The target is the acid stress protein IbaG from Buchnera aphidicola.

Target sequence: MQLDKIQNTIKNQLNLKKVLISNHNNHFLITAIGNSFIGMNSLKRQKSIYKILMPYFLTKEIHAVQIQAYTVSEWDQKKFNEK

The site spans target helix residues L43, Q46, K47, Y50, K51, M54, F57 and L58, loop residues K60, I62 and H63, and strand residues A64, V65 and I67. The binder is a nanobody that meets it with CDR2 and CDR3.

Starting binder sequence: QVQLQESGGGLVQAGGSLRLSCAASGGTISTYDIAWFRQAPGKAREFAAGIYTFVDVTDYEDSVKGRFTISRDNAKNTMYLQMNSLKPEDTAVYYCAARPELVFSSLSDESEFDYWGKGTQVTVSS

This is the structural model for those sequences.
Amino acid sequence: MQLDKIQNTIKNQLNLKKVLISNHNNHFLITAIGNSFIGMNSLKRQKSIYKILMPYFLTKEIHAVQIQAYTVSEWDQKKFNEK
Amino acid sequence: QVQLQESGGGLVQAGGSLRLSCAASGGTISTYDIAWFRQAPGKAREFAAGIYTFVDVTDYEDSVKGRFTISRDNAKNTMYLQMNSLKPEDTAVYYCAARPELVFSSLSDESEFDYWGKGTQVTVSS
Repeated sequence: MQLDKIQNTIKNQLNLKKVLISNHNNHFLITAIGNSFIGMNSLKRQKSIYKILMPYFLTKEIHAVQIQAYTVSEWDQKKFNEK
Repeated sequence: QVQLQESGGGLVQAGGSLRLSCAASGGTISTYDIAWFRQAPGKAREFAAGIYTFVDVTDYEDSVKGRFTISRDNAKNTMYLQMNSLKPEDTAVYYCAARPELVFSSLSDESEFDYWGKGTQVTVSS
């Protein structure tokens, strides 16, 4: 399975600015960034992404994920604070 | 402190049906992912059926699809496994299990399940 395909699927379905997928010690981290998340709490953001990923869990193509979801401003602030 | 207890196992002829129940006590399971696992003699325990509660999606192993149905009654704090068209290959100890709903991993990953019943024997004779 191609990670770029999953990134584009999430990005397009949710109209996001950017979706990043990384693999750290067999744990997949999905970072999703976009203003479609404005007005949504963290759980609602995670649910919207998790629903898109369900077909991959059901086909066993994905075993485990961690989901991080930000608005553009939240992401910019996170990067600033990490300096 | 959640405790799970299975019931409804027994001996049944091939082609028959059984309904397993798993009652929870000491806490509610309405926001947990729930699953049934089974262990045949001499084999590793395997996933049979489960619910991704956060997204309300069910999953089944291929060998039981169309024959088994997992369900839950939150008012009774109980989960069920309806097993139809039983085969001798379904003979196993059946375990119910629960994990937090925000784990984001396959239901087949036993290591993520915090609460387990003690198991109930299902024996399907030919």

Numbering is sequential along each chain, and all substitutions are in the binder. Every structure and outcome here comes from prediction rather than laboratory measurement. Each trial modifies the running best, initially the starting design, and is compared with it.

Q: Is the Y52K and S105I variant expected to bind less well than the running best?

A: Yes, much weaker binding is predicted. Y52 in CDR2 lies against target M54 and F57, and S105 in CDR3 against target A64. The variant has no reliable modelled placement, so new contacts cannot be read. Both substitutions are dropped.

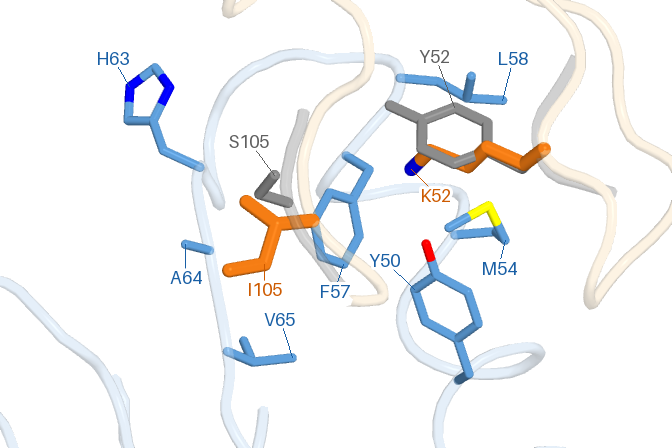
Y52K and S105I, overlaid on the earlier pose near target M54, F57 and A64, with old side chains gray, new ones orange and target residues blue. Throughout, dashed lines are the polar contacts of just the one model drawn; the text counts only contacts that most of the models share.

Q: Does the S105L variant lose predicted affinity?

A: Yes, predicted affinity falls, so serine stays. Leucine keeps target A64 and adds H63, but binder F54 and L102 leave target L43 as neighboring contacts shift. The extra bulk may nudge the binder out of position.

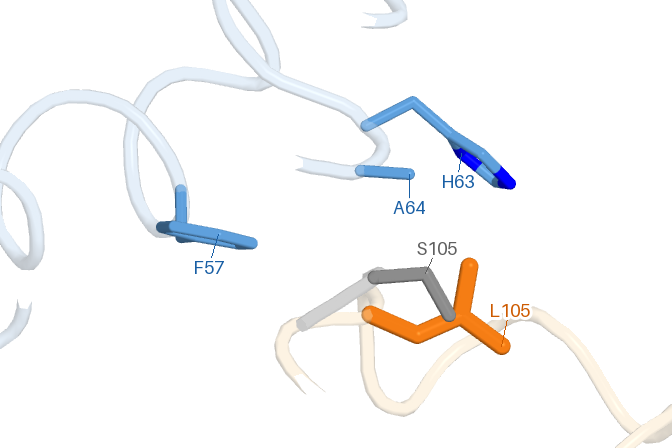
S105L beside target H63 and A64.

Q: True or false: F54Y would boost predicted affinity.

A: True, predicted affinity rises, and F54Y joins the running best. This CDR2 phenylalanine touches target L43, Q46, K47 and Y50, whereas tyrosine rests against K47 and K51. Binder L102 shifts from target L43 to K47 and Y50. A ring with a polar tip plausibly suits lysines, whose greasy stems end in a charge.

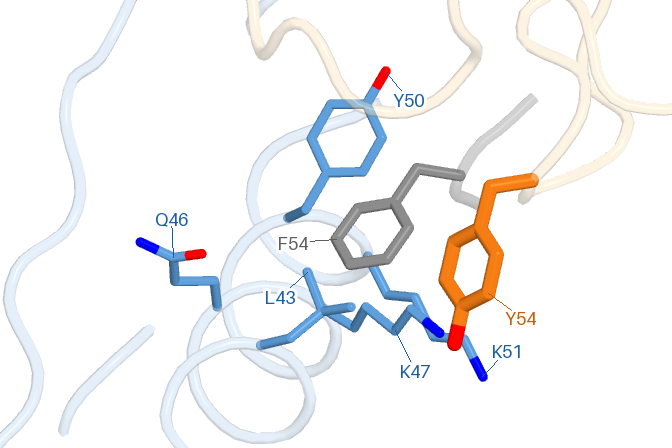
F54Y among target K47, Y50 and K51.

Q: What is the expected binding outcome of D59W with D109T?

A: Greatly diminished binding is predicted, so neither is kept. In CDR2, tryptophan packs against target L58 and K60 and hydrogen-bonds to the L58 backbone, but sacrifices aspartate's salt bridge with K60. In CDR3, T109 turns a glancing contact with target H63 into a hydrogen bond. The lost charge pair is a plausible cause, though it is not isolated.

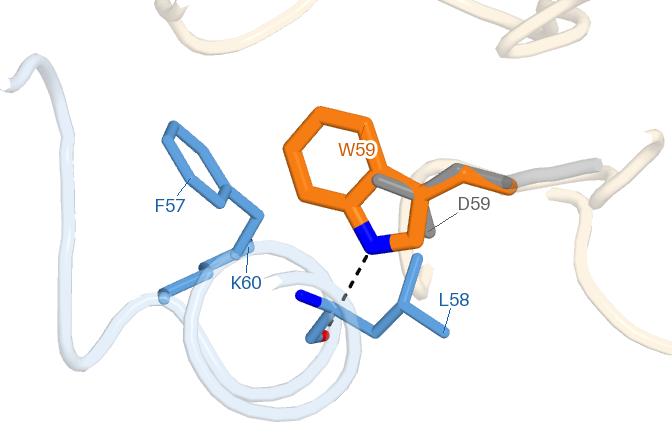
D59W near target L58 and K60.

Q: I'm worried F104W with S106T might wreck predicted binding. Should I be?

A: Yes, binding is predicted to worsen, and both are dropped. In CDR3, F104 nestles among target Q46, Y50, V65 and I67, with a backbone hydrogen bond to V65. Tryptophan gains K47 and a hydrogen bond to Q46 but loses I67, perhaps fitting less deeply. T106 preserves serine's contacts with target H63.

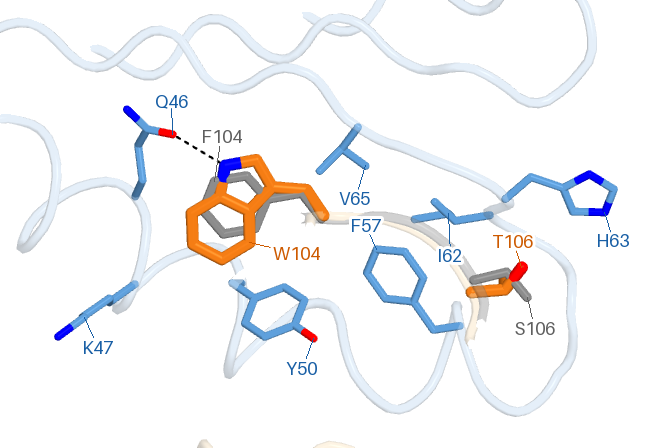
F104W and S106T near target Q46, Y50, H63 and V65.

Q: Is the V55Y variant expected to bind less well than the running best?

A: Yes, weaker binding is predicted, so valine stays. This CDR2 valine touches target K51 and M54. Tyrosine trades M54 for Y50 and a hydrogen bond to the K47 backbone, while binder Y54 loses target K51. A large ring may crowd its neighbor.

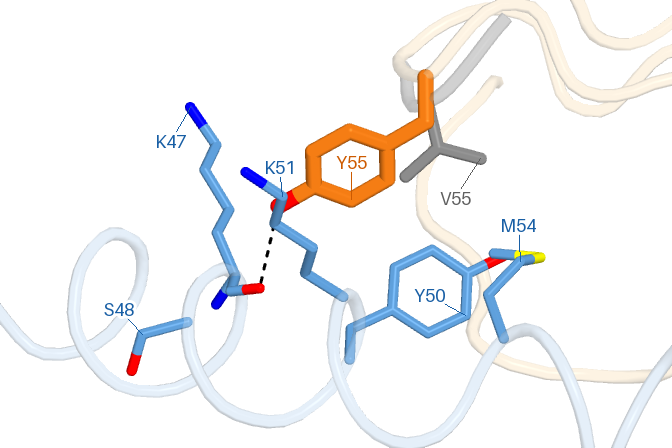
V55Y near target K47, Y50, K51 and M54.

Q: Does the Y52W and S106N variant lose predicted affinity?

A: Yes, a great deal is predicted to be lost, and both are discarded. W52 keeps target M54, adds F57 and L58, and hydrogen-bonds to Y50. N106 adds hydrogen bonds to target H63 and the I62 backbone. These richer contacts do not explain the decline.

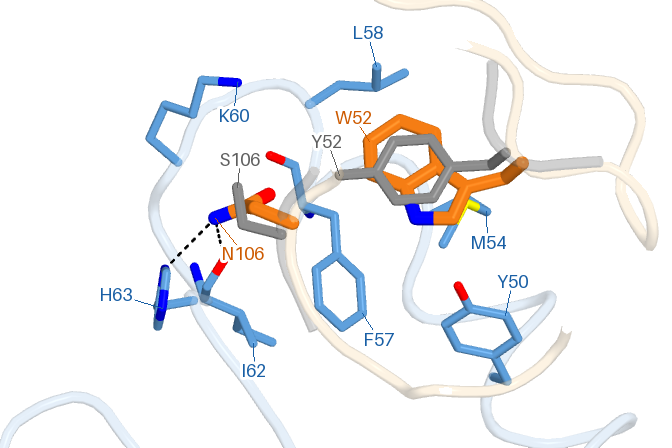
Y52W and S106N near target Y50, M54, I62 and H63.

Q: True or false: F104I with D109V would boost predicted affinity.

A: False; predicted affinity drops sharply, and neither is retained. No dependable bound arrangement emerges. Since D109 only grazes target H63, losing the well-seated F104 ring is the likelier cause.

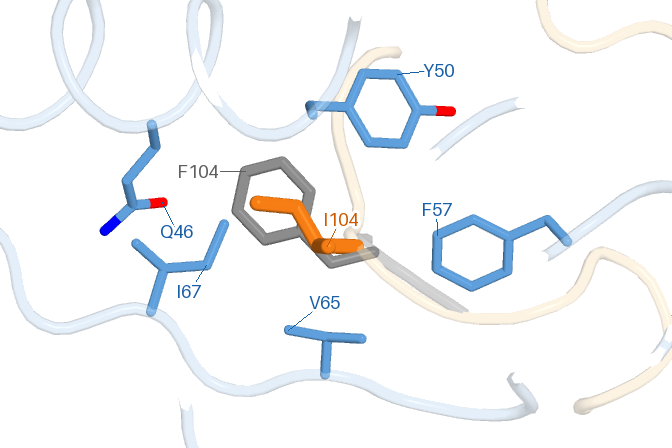
F104I near target Y50, V65 and I67.

Q: What is the expected binding outcome of F104H with S108Y?

A: Far weaker binding is predicted, so both are dropped. The variant's position is again uncertain. S108 in CDR3 merely brushes target H63, while histidine's smaller, polar ring may be a poor match for target V65 and I67.

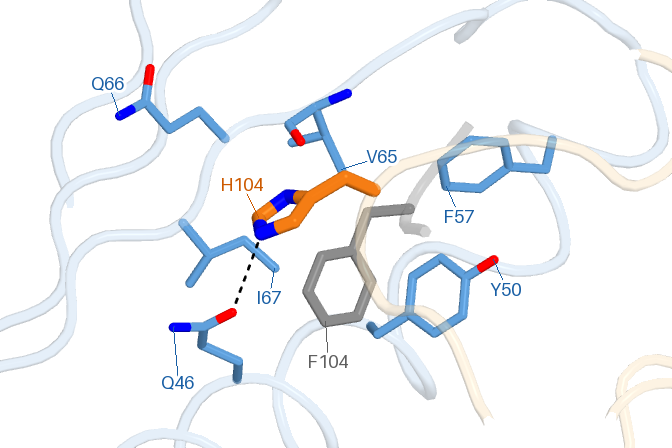
F104H near target Y50, V65 and I67.

Q: I'm worried Y54K might wreck predicted binding. Should I be?

A: Yes, binding is predicted to worsen greatly, so tyrosine stays. Lysine keeps target K47 but exchanges K51 for Y50, and binder L102 loses target K47 and Y50. A positive charge near the target's lysines is probably unwelcome.

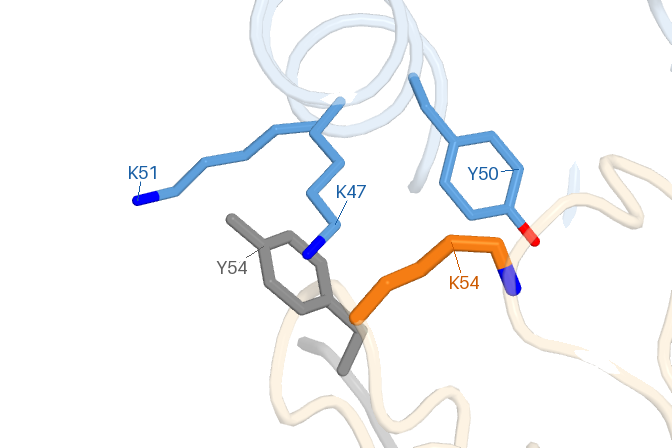
Y54K among target K47, Y50 and K51.

Q: Is the F104L variant expected to bind less well than the running best?

A: Yes, far weaker binding is predicted, and F104 stays. Leucine retains target Y50, V65, I67 and the backbone bond, but loses Q46, and binder S106 stops packing against target H63. This lone substitution suggests that the position needs phenylalanine's shape as well as its hydrophobicity.

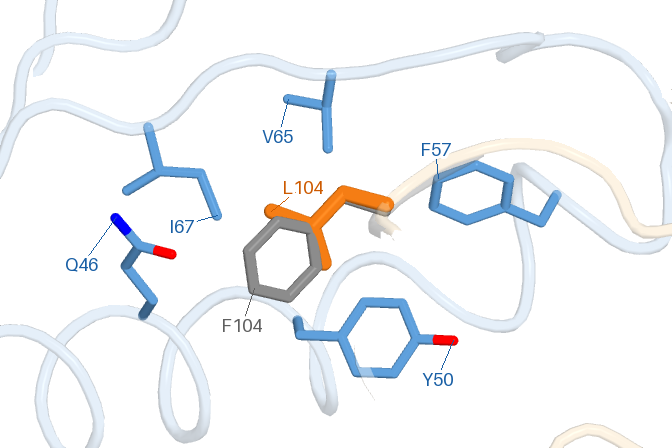
F104L near target Q46, Y50, V65 and I67.

Q: Does the Y54I and F104L variant lose predicted affinity?

A: Yes, the predicted loss is large, and both are dropped. I54 touches target L43, K47 and Y50 but gives up K51, while L104 again misses target Q46. F104L is costly alone, so isoleucine's share is unclear.

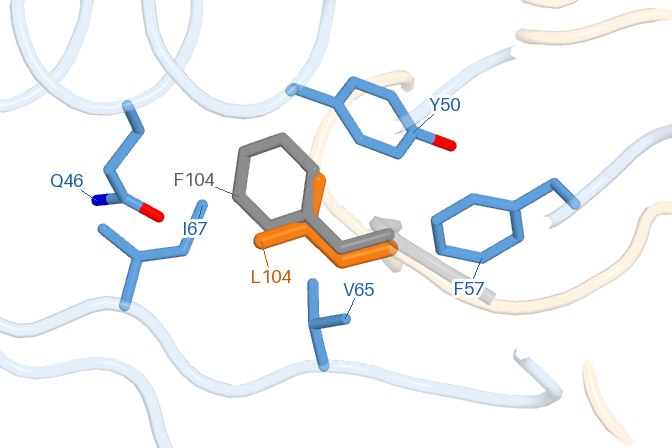
F104L, from the paired variant, near target Q46, Y50 and V65.

Q: True or false: Y52K with D109P would boost predicted affinity.

A: False; predicted affinity falls steeply, and neither is kept. The complex cannot be placed with confidence. Lysine may suit target M54 less well than tyrosine does, but proline, replacing a residue at the fringe of target H63, could also distort CDR3.

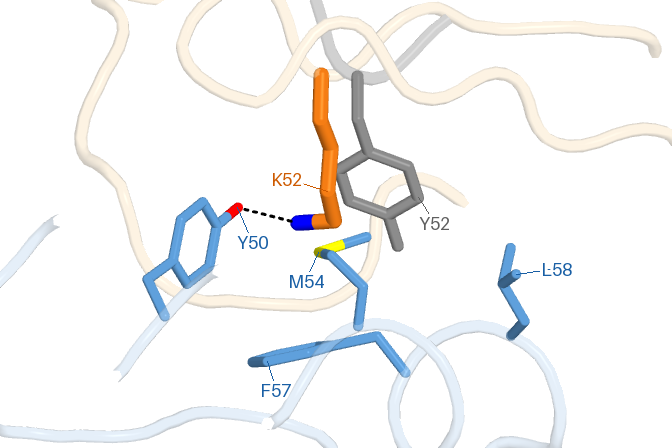
Y52K near target M54, F57 and L58.

Q: What is the expected binding outcome of V57A with E112K?

A: Improved binding is predicted, and both enter the running best. In CDR2, alanine keeps target M54 but releases L58, which binder Y52 now touches. Position 112 in CDR3 has no lasting target contact before or after. The smaller alanine may let Y52 settle, but neither substitution can be credited alone.

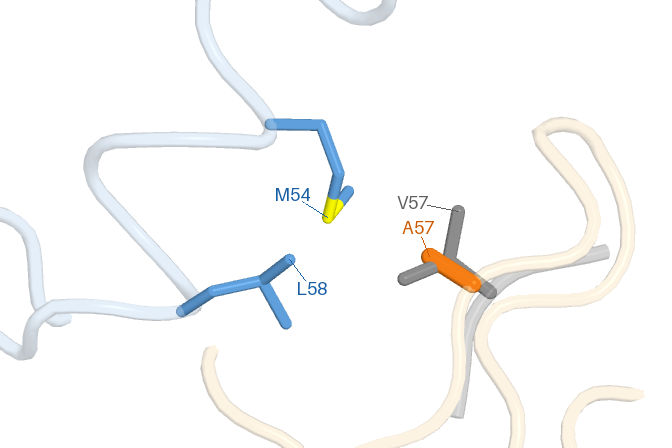
V57A beside target M54 and L58.

Q: I'm worried T58W with F104Q might wreck predicted binding. Should I be?

A: Yes, much worse binding is predicted, so both are discarded. Binder position 58 in CDR2 only skims target L58 either way. Q104 keeps target Y50, V65 and the backbone bond but loses Q46, and a flexible amide probably replaces the ring poorly.

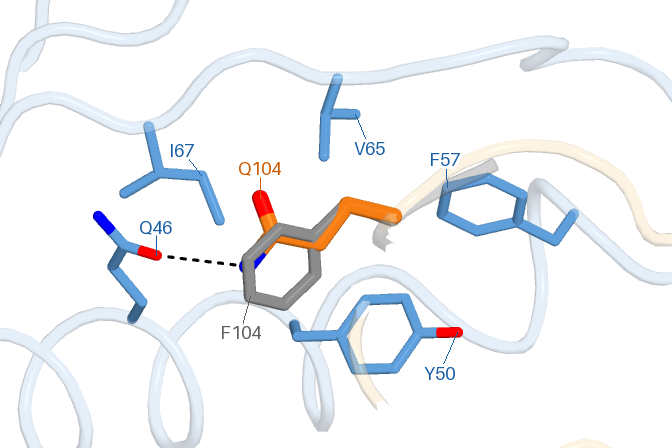
F104Q near target Q46, Y50 and V65.

Q: Is the Y54H and D109E variant expected to bind less well than the running best?

A: Yes, far weaker binding is predicted, and neither stays. H54 keeps target K47 and adds Y50, E109 loses the faint contact with target H63, and binder A57 leaves target M54. These modest shifts do not clearly explain so large a drop.

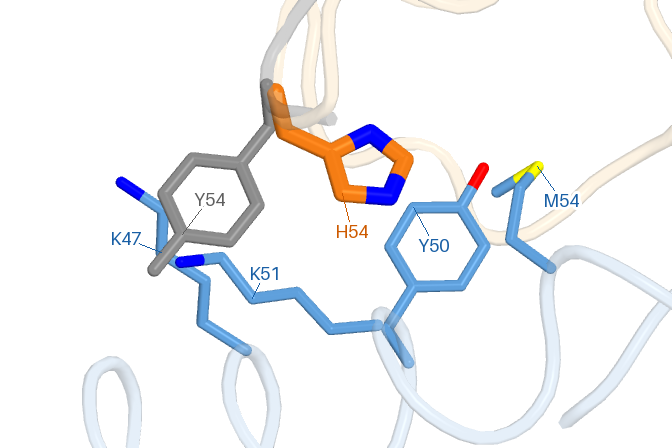
Y54H near target K47 and Y50.

Q: Does the L102G and S106L variant lose predicted affinity?

A: No, it is predicted to gain affinity and becomes the running best. G102 in CDR3 gives up target K47 and Y50, while neighboring E101 now packs against target L43 and forms a salt bridge with K47. L106 keeps serine's contacts with target H63, including the backbone bond, and reaches F57 and K60. Glycine may make room for the charge pair while leucine covers more nonpolar surface, though their contributions are not separated.

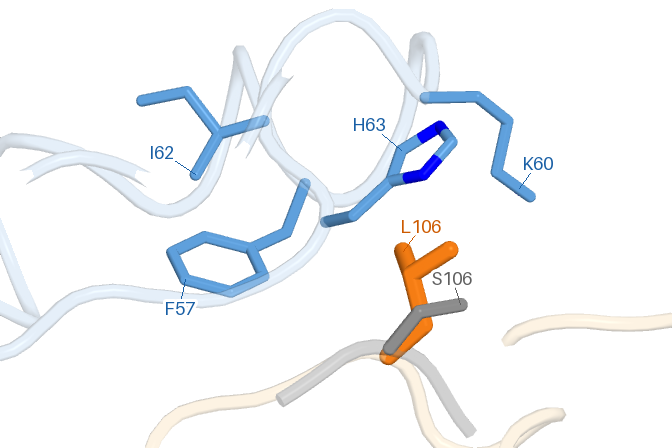
S106L among target F57, K60 and H63.

Q: True or false: E101D would boost predicted affinity.

A: False; predicted affinity stays about level, so glutamate remains. The shorter aspartate loses target L43 but keeps the K47 salt bridge, suggesting that charge matters more than length here.

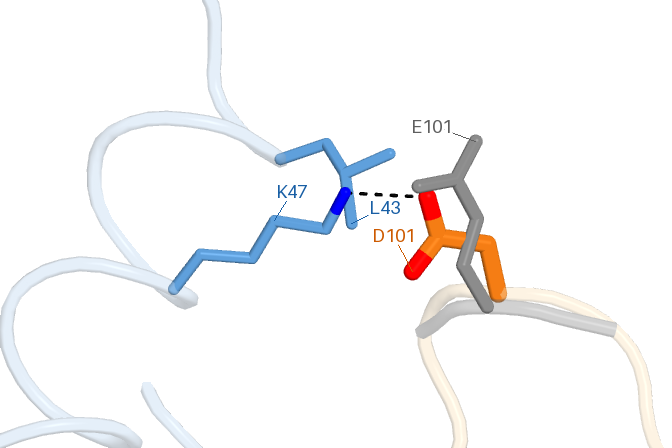
E101D near target L43 and K47.

The overall best carries F54Y, V57A, L102G, S106L and E112K. It has a confidently modelled interface and is predicted to bind far better than the start.

Final binder sequence: QVQLQESGGGLVQAGGSLRLSCAASGGTISTYDIAWFRQAPGKAREFAAGIYTYVDATDYEDSVKGRFTISRDNAKNTMYLQMNSLKPEDTAVYYCAARPEGVFSLLSDESKFDYWGKGTQVTVSS

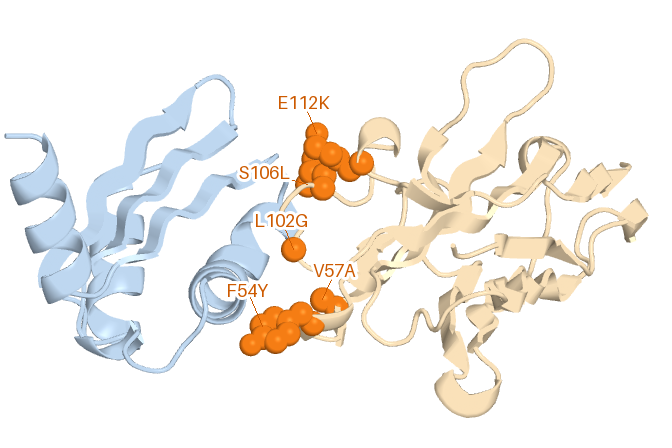
The final complex, with the target pale blue, the binder pale orange and side chains that differ from the start as orange spheres.

The predictions favor phenylalanine at binder position 104, against target Q46, Y50 and V65, with CDR3 backbone bonds to target V65 and H63. In CDR2 they favor tyrosine at 54 against target K47 and K51, compact valine at 55, and keeping Y52 against target M54 and L58. The best design also sets acidic residues at 59 and 101 opposite target K60 and K47, and keeps a small serine at 105 beside target A64. Its A57 with K112, and G102 with L106, are supported only as pairs.

The predictions argue against replacing F104, placing lysine at 54, or adding bulk at 55 or 105. Extra hydrogen bonds are an unreliable guide here, since several variants gain them and are still predicted to bind less well.